User: The target is a phage tail protein from Comamonadaceae.

Target sequence: MACASQTIRVSTVVFNGINHTPVNKTALIKLGGEVASDGVTDNKGRWFGTTTVEPAEIEFEFPLTVDFNPDNYRGQCGDLMFLTVEGMSYLSTNAQLSAGIEVKDSEGKVKLTFKGDAAVVY

Starting binder: SLRRRRRVRRLRKELAREFNLSREDAAIAVMTVVAAFVRAGLPLENEENMQRLLREAAAKAREMQEEKERAANN

In silico complex, binder last:
């Protein structure tokens, strides 16, 4: 099972064609997708269980630069791509900001948080 | 599926080699086209049409990079 001891690293997050190189260890993706709403889906087979689709949730931080324009994100809806060094890619379509843009401390970092369609792995 | 992921990885490597793109640039190009297919509801199994669009995007990216390099040298 443990064929590789290395963690998967996010290399790039792309939103609406804008590339971001996340600050190390700040990128997170919750894939979303089909889940049982009540958590009782398999104990009775075809018993009344509701399958719901949860959104993907994505957050990451990146350095604030002079080119940063909040209007590229506020009110925008688009494709969010979550690329890894190992070559796996995650795509969440119809993603949009789900929290206010955060500028963290004097280090000049920006945190963005998105929700979008359940992520698909490529 | 695992088969879909292997195909995307293969296309990324192929484009990087053929068009002399970084792995990152190749990955962005492939996923940009994939996203367009997903939004349009087009099947990813139509490999010929997808590869044609990918090669066009990769060629455009290389052409733009070469133009930037020429402008920087002048």
């Amino acid at each position: 099972m443990a064929c590789a001891s290395q963690t998967i690293r996010v290399s790039t997050v792309v939103f609406n064609g804008i590339n971001h190189t996340p600050v190390n260890k700040t990128a997170l993706i919750k894939l979303g997708g089909e889940v049982a709403s009540d958590g009782v889906t398999d104990n009775k087979g075809r018993w009344f269980g509701t399958t719901t689709v949860e959104p993907a949730e994505i957050e990451f931080e990146f350095p604030l630069t002079v080119d940063f324009n909040p209007d590229n994100y506020r009110g925008q809806c688009g494709d969010l791509m979550f690329l890894t060094v190992e070559g796996m890619s995650y795509l969440s379509t119809n993603a949009q900001l789900s929290a206010g843009i955060e500028v963290k401390d004097s280090e000049g970092k920006v945190k963005l948080t998105f929700k979008g369609d359940a992520a698909v792995v490529y | 599926s695992l088969r879909r992921r292997r195909r995307v990885r293969r296309l990324r490597k192929e484009l990087a080699r053929e068009f002399n793109l970084s792995r990152e640039d190749a990955a962005i190009a492939v996923m940009t086209v994939v996203a367009a297919f997903v939004r349009a509801g087009l099947p990813l199994e139509n490999e010929e049409n997808m590869q044609r669009l990918l090669r066009e995007a990769a060629a455009k990216a290389r052409e733009m990079q070469e133009e930037k390099e020429r402008a920087a040298n002048n």

All structures and binding effects here are computed predictions, not experimental findings.

The first mutant makes the binder replacements R12H and V38I. R12 grazes target G87, and V38 rests on target L91. What happens?

Model: The pair is predicted to impair binding, so the starting design remains the incumbent, the best so far. The mutant cannot be placed reliably on the target, leaving the cause unclear.

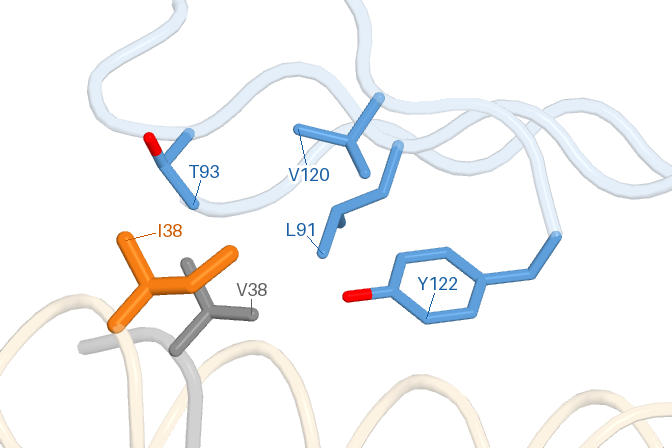
V38I near target L91 and Y122, with the old side chain gray, the new one orange and target residues blue. Only one of the repeated predictions is pictured each time, with dashes for its possible hydrogen bonds; a bond that most other predictions lack is treated as absent in the text.

User: What about E24R with I28V? E24 hydrogen-bonds to target T12, and I28 lies against target L83.

Model: Predicted binding is about the same, and the incumbent stays. R24 keeps the hydrogen bond, while V28 only brushes target V14, M81 and L83. Charge at binder position 24 seems unimportant.

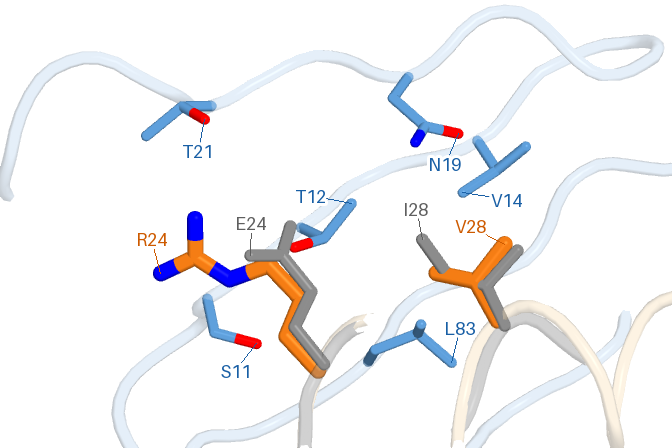
E24R and I28V near target T12, V14 and L83.

User: And V34I with R39H, in helix 2? V34 touches target Y122, and R39 forms a salt bridge with target D79.

Model: This mutant is predicted to improve binding and becomes the incumbent. I34 still meets target Y122, H39 hydrogen-bonds to target D79 and touches T93, and binder E24 settles against target T12. Isoleucine's extra carbon or histidine's compact ring may fit more snugly, but their effects cannot be separated.

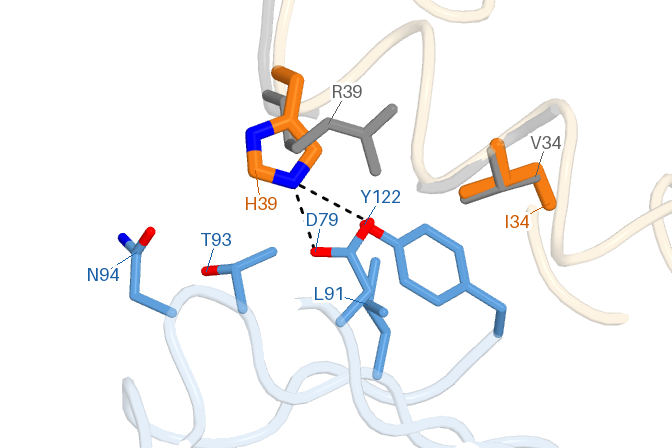
V34I and R39H near target D79, T93 and Y122.

User: How about M31K with I34S? M31 sits against target M81, S89 and Y122, and I34 shares that tyrosine.

Model: They are predicted to impair binding severely and are dropped. No dependable bound structure emerges. Charged and polar groups probably suit this largely nonpolar patch poorly.

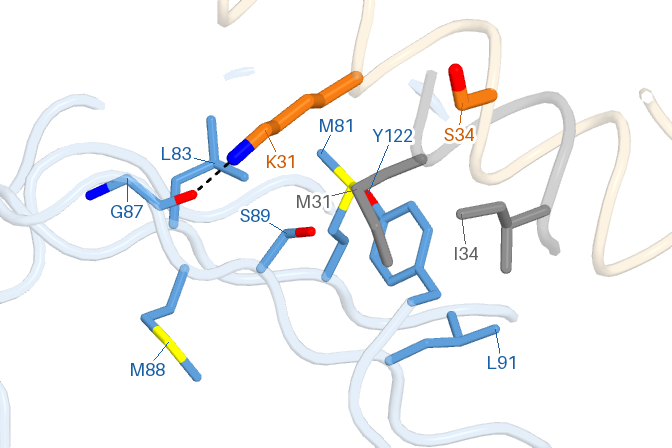
M31K and I34S near target M81, S89 and Y122.

User: Suppose M31S comes with A35E? M31 has those same contacts, and A35 touches target L91.

Model: The incumbent stays, as this pair is predicted to impair binding greatly, with no clear docking arrangement. Serine may leave a cavity, and glutamate may be repelled by nearby target D79.

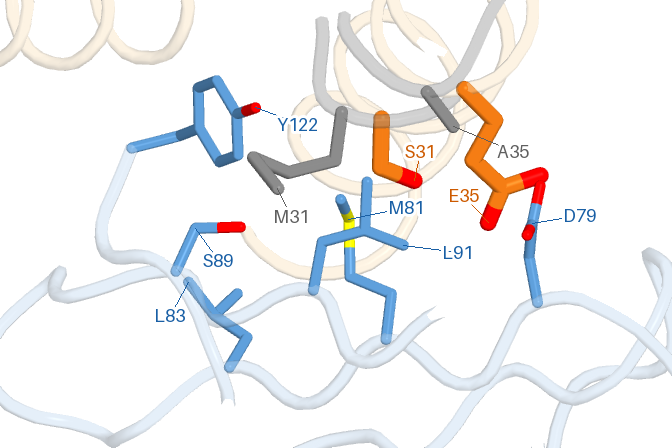
M31S and A35E near target D79, M81 and L91.

User: What do T32D and A35W do? T32 skims target M81, while A35 rests on target L91.

Model: They are predicted to impair binding sharply, and neither is kept. The binder's placement is uncertain. Tryptophan may be too bulky, or aspartate may be costly to bury beside methionine.

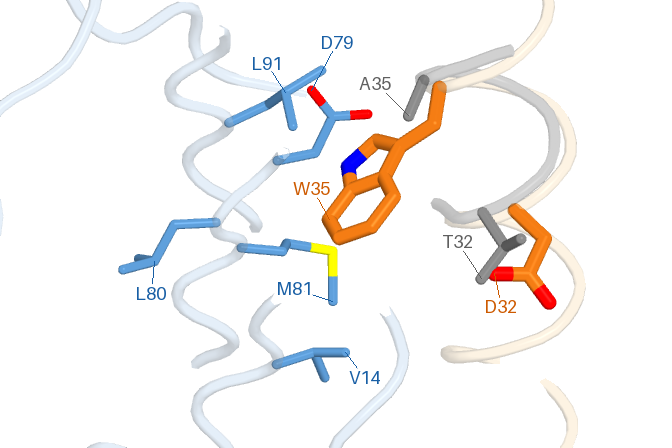
T32D and A35W near target D79, M81 and L91.

User: What about R4I alone, in helix 1? R4 hydrogen-bonds to the backbone of target V121 and lies against Y122.

Model: It is predicted to impair binding, so R4 stays. Isoleucine still touches target Y122, but its side chain cannot form hydrogen bonds, which likely explains the loss.

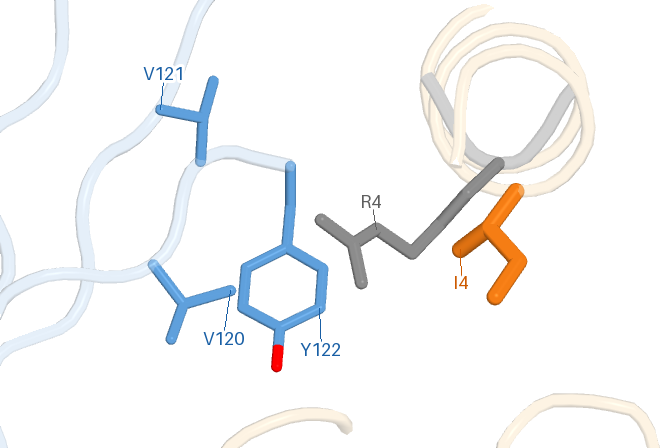
R4I near target V121 and Y122.

User: And E24I? E24 touches target T12 and hydrogen-bonds to it.

Model: Predicted binding is essentially unchanged, and the incumbent keeps E24. I24 leans on target S11 instead, suggesting that the hydrogen bond is dispensable or that the new contact offsets it.

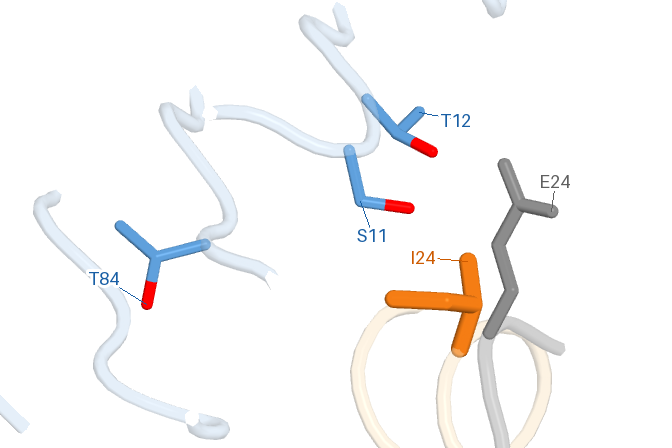
E24I near target S11 and T12.

User: How does R12M fare? In the incumbent, R12 touches target G87 and hydrogen-bonds to its backbone.

Model: This replacement is predicted to impair binding and is set aside. M12 only grazes target S89, and binder E24 no longer nestles against target T12. Methionine is long but donates no side-chain hydrogen bond, which this site appears to need.

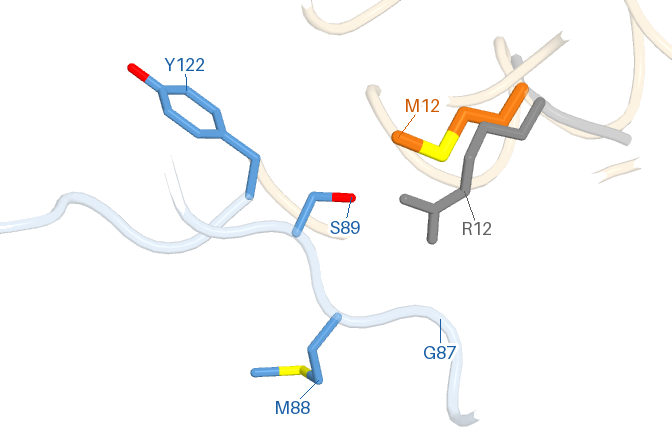
R12M near target G87 and S89.

User: What about R12K with N20D? R12 has that bond to target G87, while N20, in a binder loop, has no stable target contact.

Model: Together they are predicted to improve binding, giving a new incumbent. K12 hydrogen-bonds to both the target's G87 backbone and S89. Binder I28 gains contact with target L83, though H39 loses target T93 and L44 loses target Y122. Lysine's added bond is a plausible cause, but N20D may contribute.

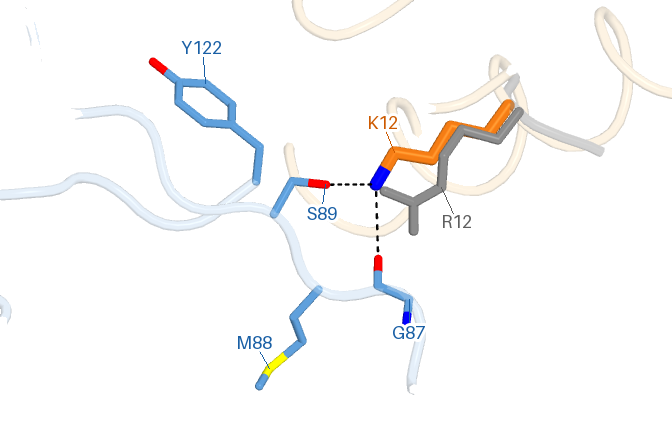
R12K near target G87 and S89.

User: And R4H with A35I? R4 engages target V121 and Y122, and A35 now touches target D79 and L91.

Model: The mutant is predicted to impair binding and is discarded. H4 makes no lasting target contact, while I35 keeps alanine's partners. Histidine is probably too short to reach the target backbone, although isoleucine's bulk could also hurt.

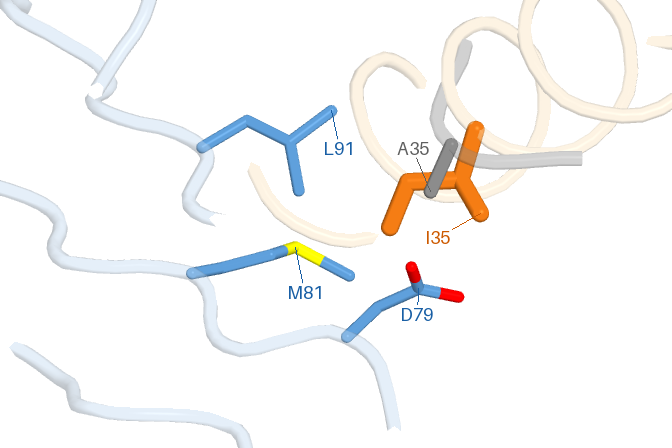
A35I near target D79, M81 and L91.

User: What does M31Q do alone? M31 lies against target M81, S89 and Y122.

Model: It is predicted to impair binding, so M31 remains. Q31 touches the same residues, and binder H39 regains target T93, so the contacts do not explain the result. Burying a polar amide is probably costly, consistent with the lysine and serine mutants here.

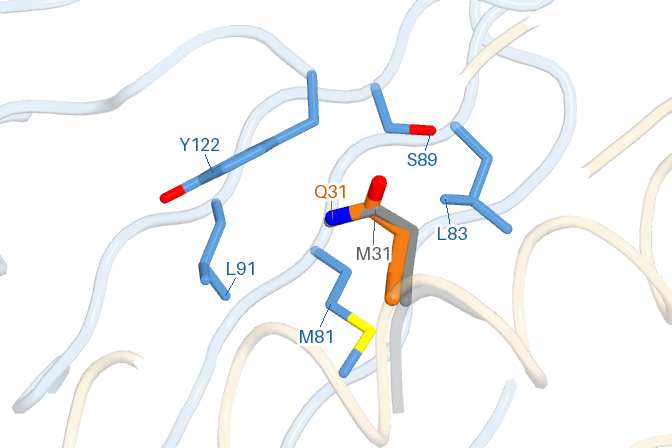
M31Q near target M81, S89 and Y122.

User: How about K12T with A35N? K12 hydrogen-bonds to target G87 and S89, and A35 meets target D79 and L91.

Model: These are predicted to impair binding heavily, and the incumbent stands. No trustworthy complex results. Threonine likely cannot reach lysine's partners, and asparagine may crowd a close-fitting spot.

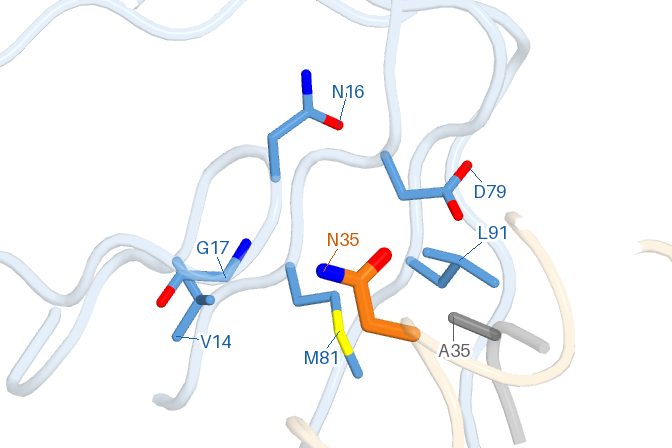
A35N near target D79, M81 and L91.

User: What about E18R? E18, in helix 1, has no consistent contact with the target.

Model: It is predicted to improve binding greatly, and this mutant becomes the incumbent. R18 has no stable target contact either. However, K12 adds a hydrogen bond to the backbone of target Y122, H39 regains target T93, and L44 returns to target Y122. The effect seems indirect, perhaps through overall charge or helix positioning.

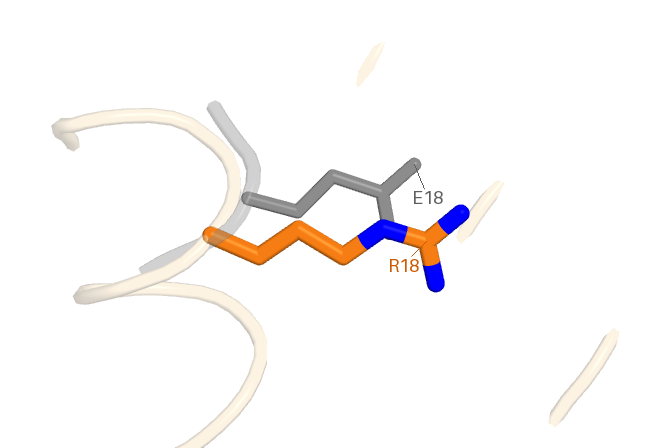
E18R, with no target residue close enough to be drawn.

User: And I28L with A35L? I28 now touches target V14, M81 and L83, and A35 touches target D79 and L91.

Model: Neither is kept, because the pair is predicted to impair binding. L28 retains only target L83, L35 keeps alanine's partners, and binder H39 loses target T93. Leucine's different branching may fit position 28 less well, or its bulk at 35 may push the helix outward.

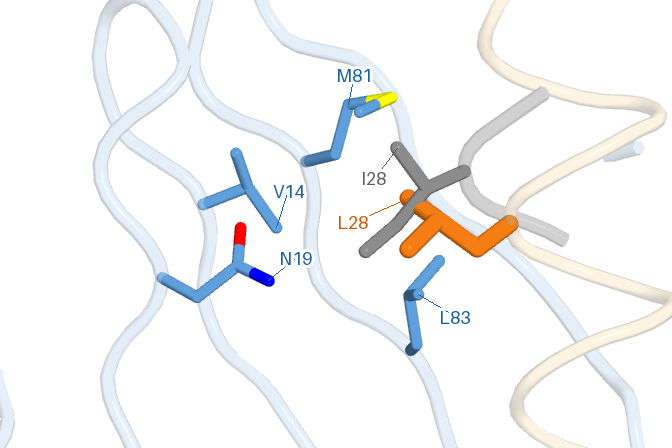
I28L near target V14, M81 and L83.

User: What happens with K12M and R23W? K12 hydrogen-bonds to target G87, S89 and Y122, and R23 to the backbone of target V85.

Model: They are predicted to impair binding, leaving the incumbent in place. M12 just brushes target S89, and W23 rests on target G87. Binder E24 gains a hydrogen bond to target S11 and V38 meets target T93, while L44 loses target Y122. The gains apparently cannot offset the hydrogen bonds lost at both replaced positions.

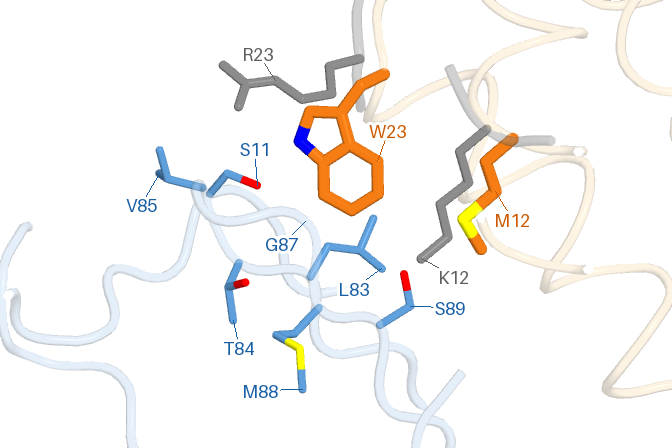
K12M and R23W near target V85, G87 and S89.

User: And K12A with L44I? K12 has those same bonds, and L44, in a binder loop, touches target Y122.

Model: This pair is predicted to impair binding severely and is rejected. I44 still touches the tyrosine, but A12 has no lasting target contact, and binder R23 loses its bond to target V85. Losing lysine is the likelier cause, though this mutant does not isolate it.

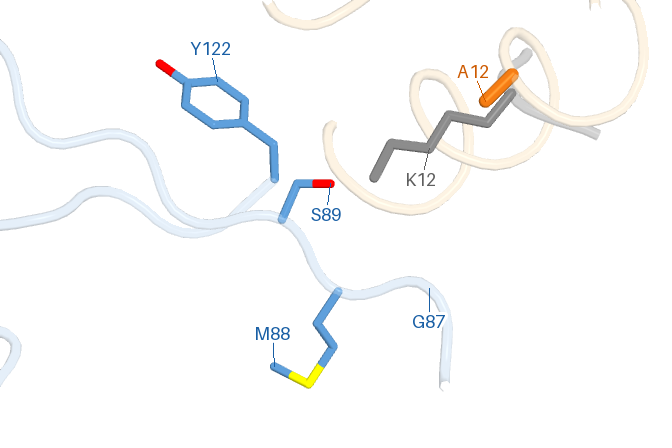
K12A near target G87, S89 and Y122.

User: Which design is best overall?

Model: The incumbent, carrying R12K, E18R, N20D, V34I and R39H, is predicted to bind far better than the start.

Its sequence: SLRRRRRVRRLKKELARRFDLSREDAAIAVMTVIAAFVHAGLPLENEENMQRLLREAAAKAREMQEEKERAANN

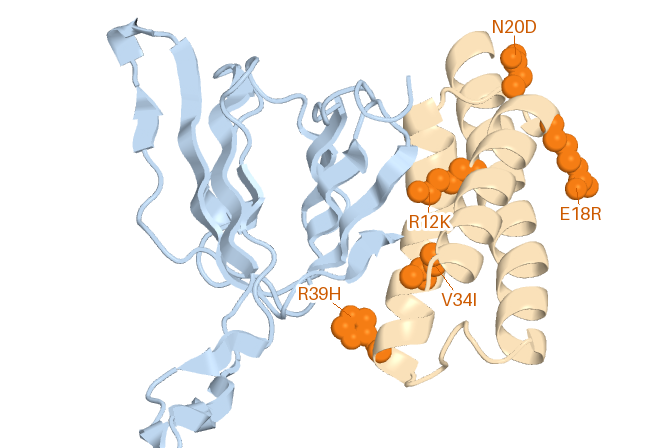
The final complex, with the target pale blue, the binder pale orange and side chains that differ from the start as orange spheres.

User: What does this target want from a binder?

Model: The predictions favor a nonpolar core flanked by long hydrogen-bond donors. In the core, binder I28 and M31 cover target V14, M81 and L83, while M31, I34, V8 and L44 gather around target Y122. At the edges, binder R4 and K12 bond to the target backbone, and H39 bonds to target D79. Single replacements give the clearest support to donors at 4 and 12, a nonpolar side chain at 31, and arginine over glutamate at 18, away from the interface. Position 24 appears tolerant.

The predictions disfavor polar residues in the core and short or nonpolar ones at 4 and 12. They also favor keeping a small alanine at 35, against target L91, although every larger residue there comes with a second replacement that may share the blame.